Designing an antibody Fv against the sulfurtransferase TusE

A surface that mixes greasy, polar and charged groups poses a chemical problem: a binder must cover the hydrophobic side chains without leaving their polar neighbours stripped of water and unpaired. This mostly helical site on TusE, a sulfurtransferase from Buchnera aphidicola subsp. Baizongia pistaciae, is such a surface, with aromatic rings set among asparagines and lysines.

The target sequence is MNYIPDWNEELAKKIAKSEFINMTPDHWEIIYIIRNFYLNFNLAPSIRILIKTLEKMKYNKKKCSSRYLLKLFPKNPIKQASKIAGVPKTNDCI

The starting Fv is VH: QVQLVESGGGVVRPGRSLRLSCAASGFIFGIYVMNWVRQAPGKGLEWVAYIFDLLDQIYYRDSVKGRFTISRDDSKNTLYLQMNSLRTEDTAVYYCARMNSLENVPRPGTLVMDVWGLGTTVTVSS VL: DIVMTQSPLSLSVTPGEPASISCRSSQSLLDSNGVNRLDWYLQKPGHSPQLLIYLASNRASGVPDRFSGSGSGTEYTLKISRVEAEDVGVYYCMQSRQIPYTFGQGTKLEIK

Predicted structure:
């Protein structure tokens, strides 16, 4: 999946629908975090980095977990969320 | 309004230590890359150190490796520079700077030092 | 380390006249994404540096359009189409292509 420079929320909703995800404010929070991380660092975060980012952003501790992310993105949080965010999935090499 | 304010500068003799602080406000401190940059009297700008916790990245210029330690405390929104074994050539105004990707950048991965602090002066003299 | 060389080191300009500052790097600043990792900063007298131009040609927020940047690879130029009194200070180019980040020597702009 390639970076989508003309990404918008309408396109993101279409991608989410193909992943069987109904977008909520909680989903959008994660999508924008991933997209901003990619724009800053030229890579999507791993699940560990995403959780650490939520902690540093002072999110409720319950939201700073892989369990919470699996509720939002049931098949694979990083794969599904990166796809919806229109960014390349990170190469999860250590 | 995004603001960075340095403190902890002073006058010390060679071989002594100082700890600089950079207080951040107006943004979510813990998710940004932070730098220290210094400027010797009448001289140009010189990058000193870089820290980014999310990717476990810490870098130093060679002349300060082993003597300076950059760190951050996200609970206090504060960046630090511990300066040990100070030398006269470390005399400078020290700035902290935030790196950010600005809106409408043509390509991803393009961080720039968009906000600078006010500076704190370190003088190392015998 | 990438060496950044600015020219001229000092510039005296009559108000309303153009100014041009050159910055050269010892190796290409073009990254693998096709981005030129060169920024320009202005340090006004008694102030901390402020971002002026980023990634060779993009004006930072609040920077007047009389400032423009250009260049690629190893050669970059900052132009001021009509110099004003508030433009006095020292201009620095900086590369962020690789650690350590390095600055040019600075170009001092004065009003005649």
């Amino acid at each position: 999946m390639n970076y989508i420079p003309d990404w918008n929320e309408e396109l993101a909703k279409k991608i989410a629908k193909s992943e069987f995800i109904n977008m909520t404010p909680d989903h959008w929070e994660i999508i924008y975090i991933i997209r901003n991380f990619y724009l800053n660092f030229n890579l999507a975060p791993s699940i560990r980095i995403l959780i650490k980012t939520l902690e540093k952003m002072k999110y409720n501790k319950k939201k700073c977990s892989s369990r919470y992310l699996l509720k939002l993105f049931p098949k694979n949080p990083i794969k599904q969320a990166s796809k919806i965010a229109g960014v390349p999935k990170t190469n999860d090499c250590i | 309004q995004v603001q960075l304010v340095e403190s902890g500068g002073g006058v010390v003799r060679p071989g002594r230590s100082l700890r600089l602080s950079c207080a951040a406000s107006g943004f979510i401190f813990g998710i940004y890359v932070m730098n220290w940059v210094r400027q010797a009297p009448g001289k140009g700008l010189e990058w000193v150190a870089y820290i980014f916790d999310l990717l476990d990245q810490i870098y130093y210029r060679d002349s300060v490796k082993g003597r300076f330690t950059i760190s951050r405390d996200d609970s206090k929104n504060t960046l630090y520079l511990q300066m040990n074994s100070l030398r006269t050539e470390d005399t400078a105004v020290y700035y902290c700077a935030r790196m950010n990707s600005l809106e409408n950048v043509p390509r991803p991965g393009t961080l720039v030092m968009d906000v600078w602090g006010l500076g704190t002066t370190v003088t190392v003299s015998s | 380390d990438i060496v950044m060389t600015q020219s001229p080191l000092s510039l005296s300009v009559t108000p309303g006249e153009p100014a041009s500052i050159s910055c050269r790097s010892s190796q290409s600043l073009l990254d693998s994404n096709g981005v030129n990792r060169l920024d320009w900063y202005l340090q006004k007298p008694g102030h901390s540096p402020q971002l002026l131009i980023y990634l060779a040609s993009n004006r930072a927020s609040g920077v007047p359009d009389r400032f423009s940047g250009s260049g690629s690879g190893t050669e970059y130029t900052l132009k001021i189409s009509r110099v004003e009194a508030e433009d006095v200070g020292v201009y620095y180019c900086m590369q962020s292509r690789q650690i350590p980040y390095t600055f040019g020597q600075g170009t001092k702009l004065e009003i005649k």

Every binding verdict here is computed from a predicted structure, and nothing is measured. Numbering is sequential along each chain and follows no antibody scheme. Binder residues carry the prefix VH or VL, and residues without a prefix belong to TusE.

At the start, CDR-H1 rests on Met57, CDR-H2 covers Phe37 and Phe41 and pairs with Lys52 and Lys56, and CDR-H3 lies across the helix end around Leu39 and Asn40. Each variant is made from the running best, initially this design, and compared with it.

The first variant changes VH Leu54 to Trp in CDR-H2, where the leucine nestles among Phe37, Lys52, Thr53 and Lys56. It is expected to be a much weaker binder and is dropped. No reliable binding pose emerges, so the reason is a guess: the indole may be too large for this space.

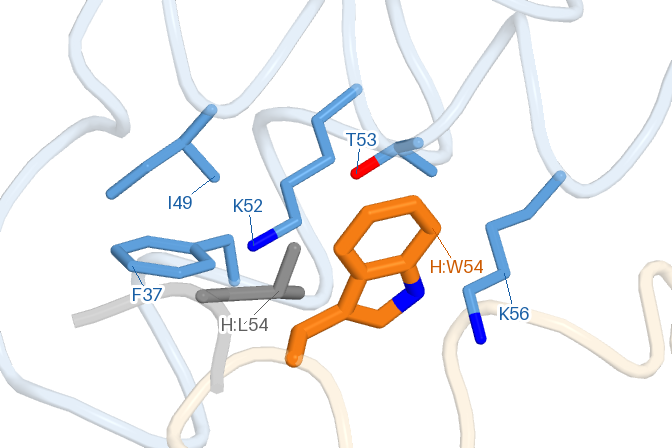
VH Leu54 to Trp, with the old side chain in gray, the new one in orange, and target residues Phe37, Ile49, Lys52, Thr53 and Lys56 in blue. Each close-up shows one of several predicted models, with close polar atoms joined by dashes; the text follows the consensus of the predictions, so the two can differ.

Next come VH Phe52 to Asn and VH Asp56 to Asn, both in CDR-H2. The phenylalanine lies against Phe37 and Phe41, and the aspartate forms a salt bridge with Lys52. The predicted effect is positive, and this becomes the running best. VH Asn52 keeps only Phe41, while VH Asn56 just grazes Lys52. These thinner contacts do not explain the gain, and neither mutation can be credited alone.

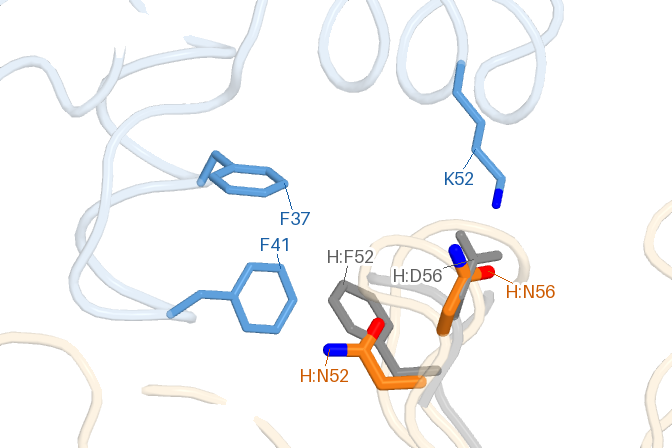
VH Phe52 to Asn and VH Asp56 to Asn, beside Phe37, Phe41 and Lys52.

VH Asn52 to Leu is then paired with VH Pro108 to Gln. The asparagine touches Phe41, and the proline, in CDR-H3, rests on Tyr38 and Leu39. A weaker binder is expected, so neither is kept. The leucine still meets Phe41 and the glutamine meets Leu39 and Asn42, but the backbone hydrogen bond from VH Gly109 to Leu39 disappears, and VH Val33 and VH Leu111 leave Phe41. Losing the rigid proline may loosen the loop, though either mutation could be responsible.

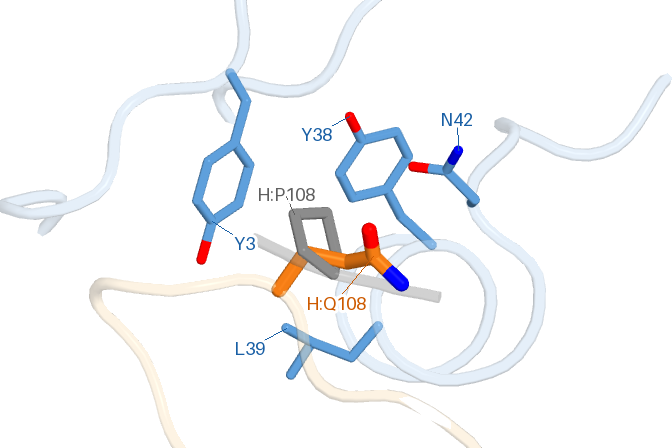
VH Pro108 to Gln, with Tyr3, Tyr38, Leu39 and Asn42.

Another pair is VH Ile31 to Tyr in CDR-H1 and VH Leu111 to Tyr in CDR-H3. The isoleucine contacts Met57, and the leucine contacts Asn40 and Phe41. The predicted effect is strongly negative, and the running best stands. VH Tyr31 gains hydrogen bonds to Asn36, Asn40 and the Phe37 backbone, but VH Tyr111 lacks the Phe41 contact, and VH Arg72 comes near the similarly charged Lys56. The bulky rings may shift the fit at a cost that new hydrogen bonds cannot repay.

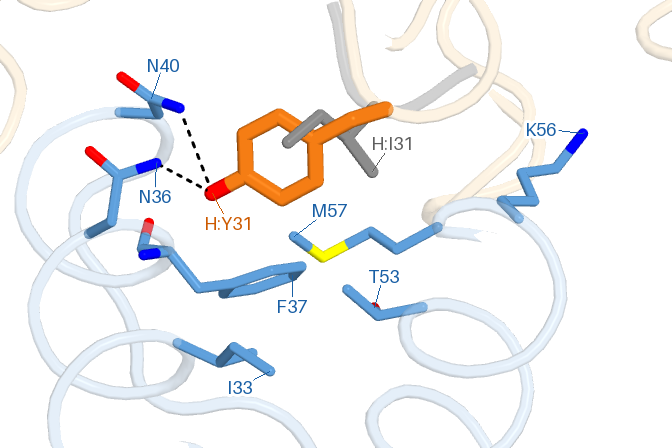
VH Ile31 to Tyr, among target residues including Asn36, Phe37, Asn40, Thr53 and Met57.

VH Gly109 to Leu alters the CDR-H3 residue whose backbone bonds to that of Leu39. This variant is expected to be a weaker binder and is set aside. The bond survives and the leucine reaches Phe41 and Asn42, while VH Leu54 loses Lys52. Glycine allows backbone shapes that other residues resist, so a side chain here may strain the loop.

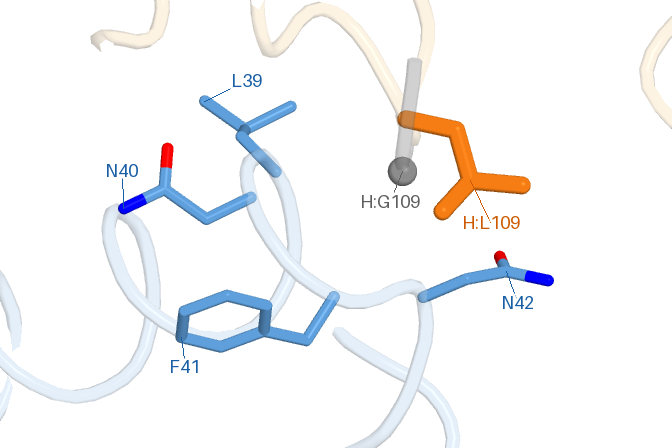
VH Gly109 to Leu, next to Leu39, Asn40, Phe41 and Asn42.

VH Pro108 to Phe replaces the ring lying on Tyr38 and Leu39 with a larger, aromatic one. Its predicted effect is negative, so the proline stays. The phenylalanine holds those contacts and adds Tyr3, yet the neighbouring backbone bond to Leu39 is lost again. This suggests that proline helps position the backbone.

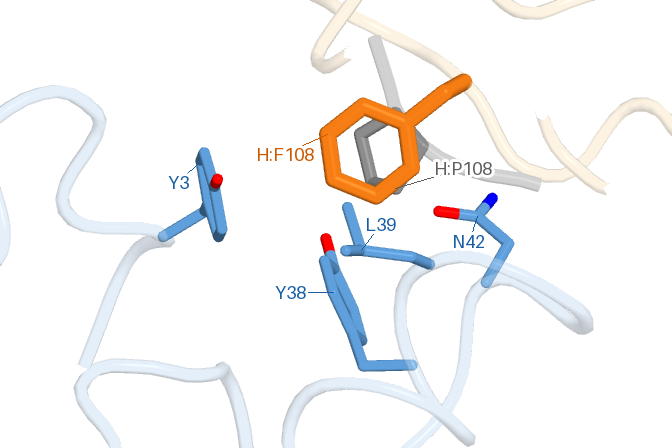
VH Pro108 to Phe, with Tyr3, Tyr38, Leu39 and Asn42.

The next variant combines VH Gly30 to Gln, at a CDR-H1 residue that only brushes Lys56, with VH Pro108 to Leu, over Tyr38 and Leu39. Predicted binding is far weaker, and both are discarded. The pose is too uncertain to read contacts from. Replacing glycine or proline can reshape a loop, but their shares cannot be separated here.

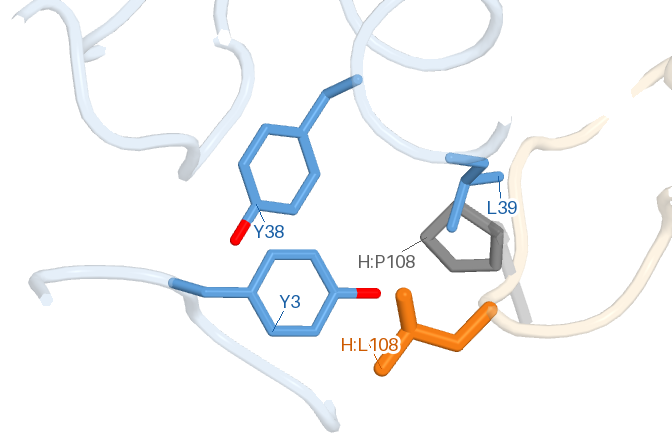
VH Pro108 to Leu near Tyr3, Tyr38 and Leu39, with the old binder laid onto the new pose.

In CDR-L1, VL Asn33 to Arg changes a residue in glancing contact with Asn42. The result is expected to be a stronger binder and becomes the running best. The arginine also only skims Asn42, while VH Leu54 loses Phe37 and VH Arg72 approaches Lys56. Nothing in these contacts accounts for the improvement.

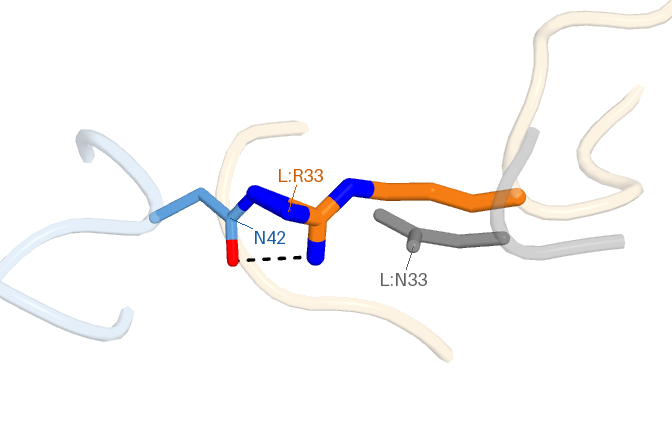
VL Asn33 to Arg, beside Asn42.

VH Gly109 to Tyr returns to the backbone partner of Leu39. The predicted effect is negative, and glycine is retained. Like leucine before it, tyrosine preserves the bond and touches Phe41 and Asn42, while contacts shift in CDR-H2. The added bulk plausibly changes how the whole Fv sits.

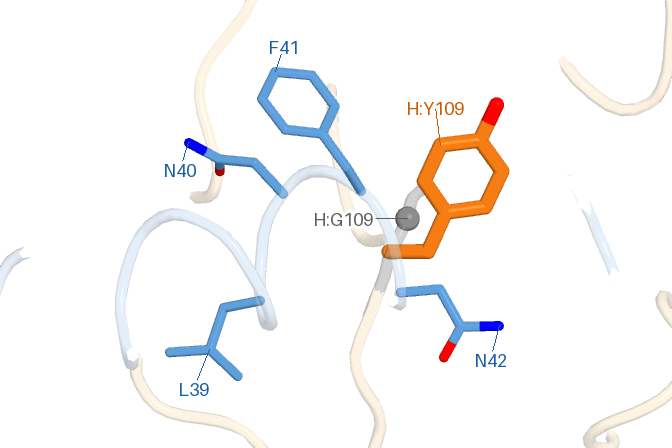
VH Gly109 to Tyr, with Leu39, Asn40, Phe41 and Asn42.

VH Arg107 to Lys conserves the charge at a CDR-H3 position with no consistent target contact. A slightly stronger binder is expected, and the mutation is carried forward. The lysine finds no lasting partner either, leaving the small gain unexplained.

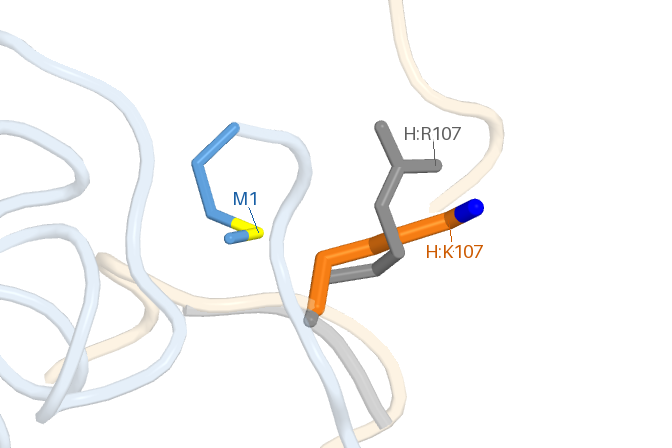
VH Arg107 to Lys, shown with Met1 of the target.

VL Arg33 to Asn restores the original residue where the arginine skims Asn42. Predicted binding weakens, so the arginine stays. The asparagine is just as marginal a contact, and elsewhere VH Pro108 slips off Leu39. Both directions of this swap favor arginine, perhaps through an indirect influence on CDR-H3.

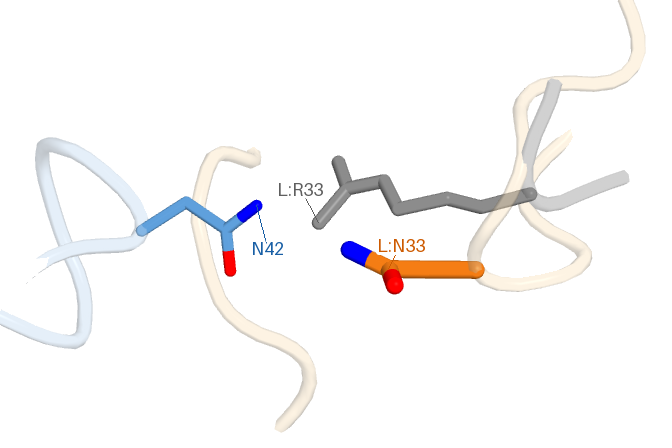
VL Arg33 to Asn, beside Asn42.

VH Ser101 to Arg lengthens a CDR-H3 side chain that sits against Asn40. The predicted effect is positive, giving a new running best. The arginine hydrogen bonds to Asn36 and Asn40 and lies along Leu39. It probably suits this mixed patch because its tip donates hydrogen bonds to amides while its hydrocarbon stem can cover a leucine.

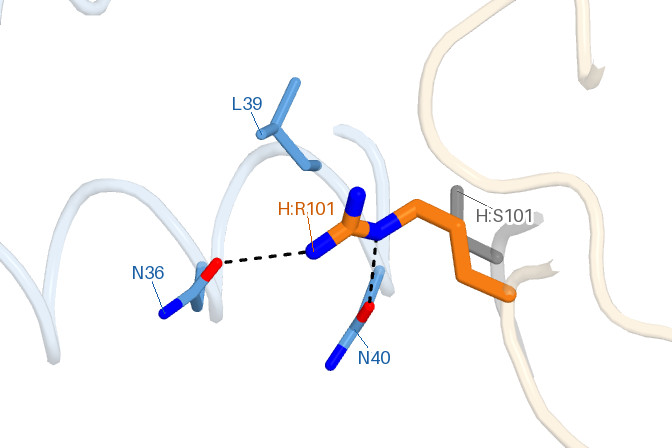
VH Ser101 to Arg, with Asn36, Leu39 and Asn40.

VH Ile31 to Leu moves the branch point of a side chain resting on Met57. Predicted binding is essentially unchanged, and the running best keeps isoleucine. Leucine also meets Met57, with some reshuffling of hydrophobic contacts elsewhere, so either aliphatic shape seems to serve.

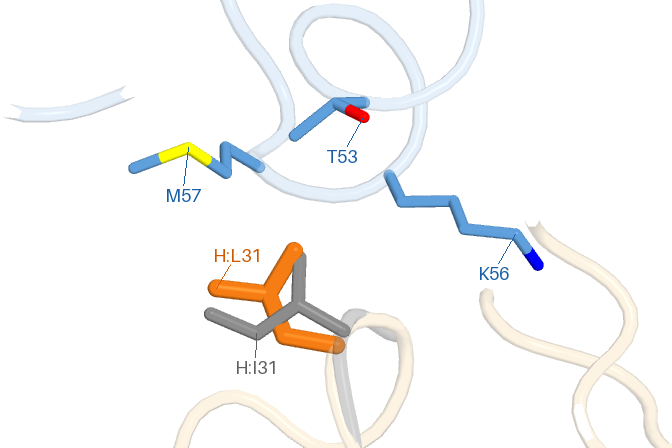
VH Ile31 to Leu, near Thr53, Lys56 and Met57.

VH Gly109 to Tyr is now tried on the updated running best, where the glycine still bonds to the Leu39 backbone. The variant is expected to be a weaker binder and is not kept. Tyrosine maintains the bond and contacts Asn40 and Phe41, but VH Pro108 loses Tyr3 and Asn42. Once more, a side chain here appears to gain contacts at the expense of others.

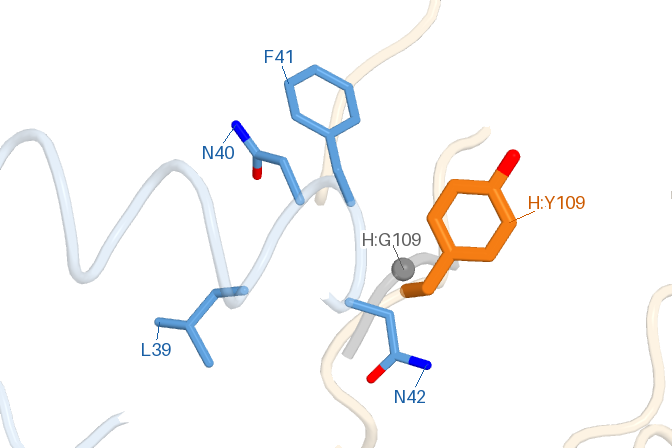
VH Gly109 to Tyr, alongside Leu39, Asn40, Phe41 and Asn42.

VH Leu54 to Ile comes together with VH Arg101 to Ser. The leucine touches Phe37, Lys52, Thr53 and Lys56, and the arginine engages Asn36, Leu39 and Asn40. Their predicted effect is negative, and both are dropped. Isoleucine keeps only Phe37 and Lys56, and serine merely rests on Asn40. Undoing the earlier arginine gain could explain the decline, so the effect of isoleucine remains uncertain.

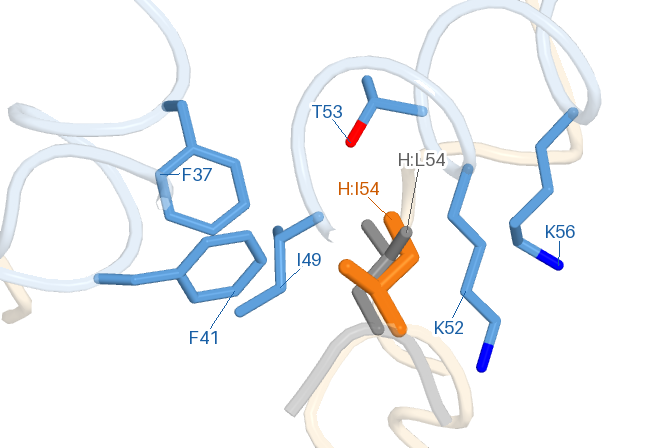
VH Leu54 to Ile, among Phe37, Phe41, Ile49, Lys52, Thr53 and Lys56.

VH Pro108 to Thr puts a polar residue where proline now contacts Tyr3, Tyr38, Leu39 and Asn42. Weaker binding is predicted, and proline remains. Threonine gives up Tyr3 and adds a hydrogen bond to Asn42. The backbone bond to Leu39 persists this time, so proline's advantage probably extends beyond that bond to its shape and rigidity.

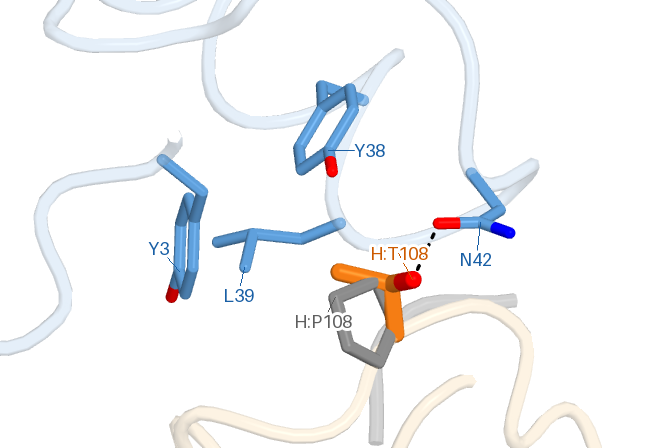
VH Pro108 to Thr, with Tyr3, Tyr38, Leu39 and Asn42.

VH Asn52 to Asp, against Phe41, is combined with VH Arg101 to Ser, which removes the arginine from Asn36, Leu39 and Asn40. A much weaker binder is expected, and the running best holds. The aspartate still touches Phe41 and the serine forms hydrogen bonds with Leu39 and Asn40, but VH Pro108 and VH Leu111 lose hydrophobic contacts. The drop exceeds the earlier difference between serine and arginine, suggesting an added cost for placing a charge against the Phe41 ring.

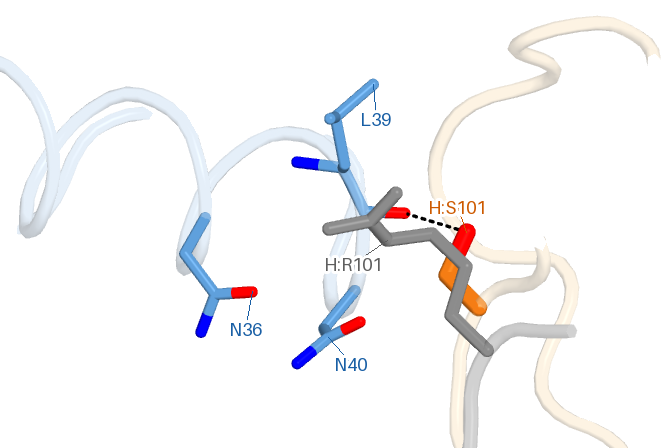
VH Arg101 to Ser, with Asn36, Leu39 and Asn40.

VH Asp53 to Glu extends a CDR-H2 residue that makes a salt bridge with Lys56 and a backbone hydrogen bond to Lys52. The predicted effect is strongly negative, and aspartate is kept. No dependable pose is found. Since the charge is the same, the extra methylene may upset a closely spaced arrangement with the lysines.

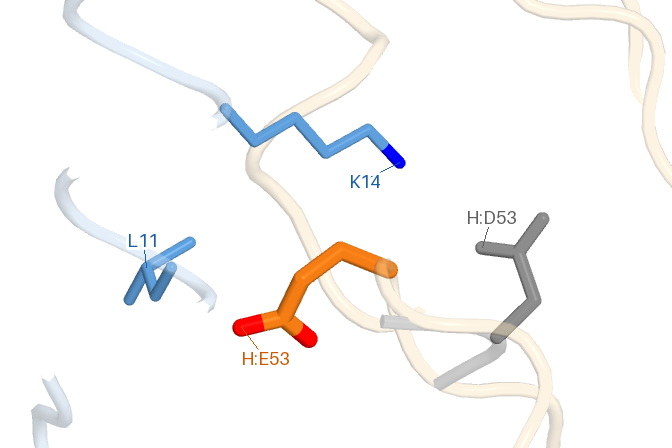
VH Asp53 to Glu with Leu11 and Lys14, the old binder laid onto the new pose.

The best design overall carries VH Phe52 to Asn, VH Asp56 to Asn, VH Ser101 to Arg, VH Arg107 to Lys and VL Asn33 to Arg. Its interface is confidently modelled, and it is expected to be a much stronger binder than the starting Fv.

Its sequence is VH: QVQLVESGGGVVRPGRSLRLSCAASGFIFGIYVMNWVRQAPGKGLEWVAYINDLLNQIYYRDSVKGRFTISRDDSKNTLYLQMNSLRTEDTAVYYCARMNRLENVPKPGTLVMDVWGLGTTVTVSS VL: DIVMTQSPLSLSVTPGEPASISCRSSQSLLDSRGVNRLDWYLQKPGHSPQLLIYLASNRASGVPDRFSGSGSGTEYTLKISRVEAEDVGVYYCMQSRQIPYTFGQGTKLEIK

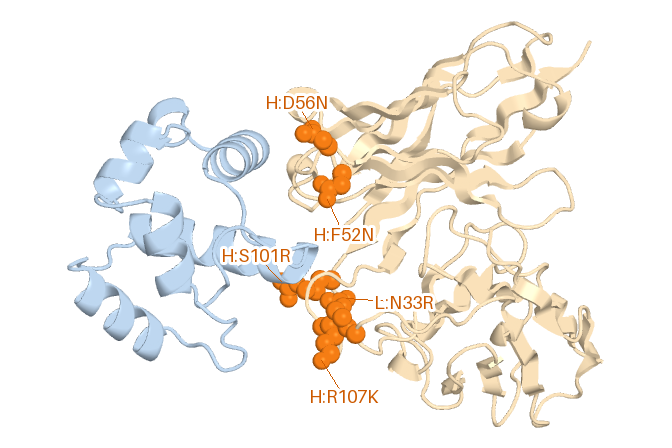
The whole final complex, with TusE in pale blue, the Fv in pale orange, and side chains that differ from the start as orange spheres.

Against this site, the predictions favor an interface carried by CDR-H2 and CDR-H3, with moderately sized hydrophobic side chains. VH Leu54, VH Leu55, VH Val33 and VH Leu111 together cover Phe37 and Phe41, and either isoleucine or leucine at VH position 31 covers Met57. For the polar groups, the predictions favor the short acid VH Asp53 opposite Lys56, which also pairs with framework VH Asp74, and the long donor VH Arg101 reaching Asn36 and Asn40. They also favor VH Pro108 and VH Gly109, where the loop meets the Leu39 backbone. Asparagines at VH positions 52 and 56 as a pair, VL Arg33 and, slightly, VH Lys107 are preferred for reasons the contacts leave open.

The predictions argue against tryptophan at VH position 54, a longer acid at VH position 53, replacing the proline or glycine at VH positions 108 and 109, tyrosines at VH positions 31 and 111 together, and probably a negative charge against Phe41. Across these variants, preserving the fit of the loops tends to serve predicted binding better than adding contacts through bulk.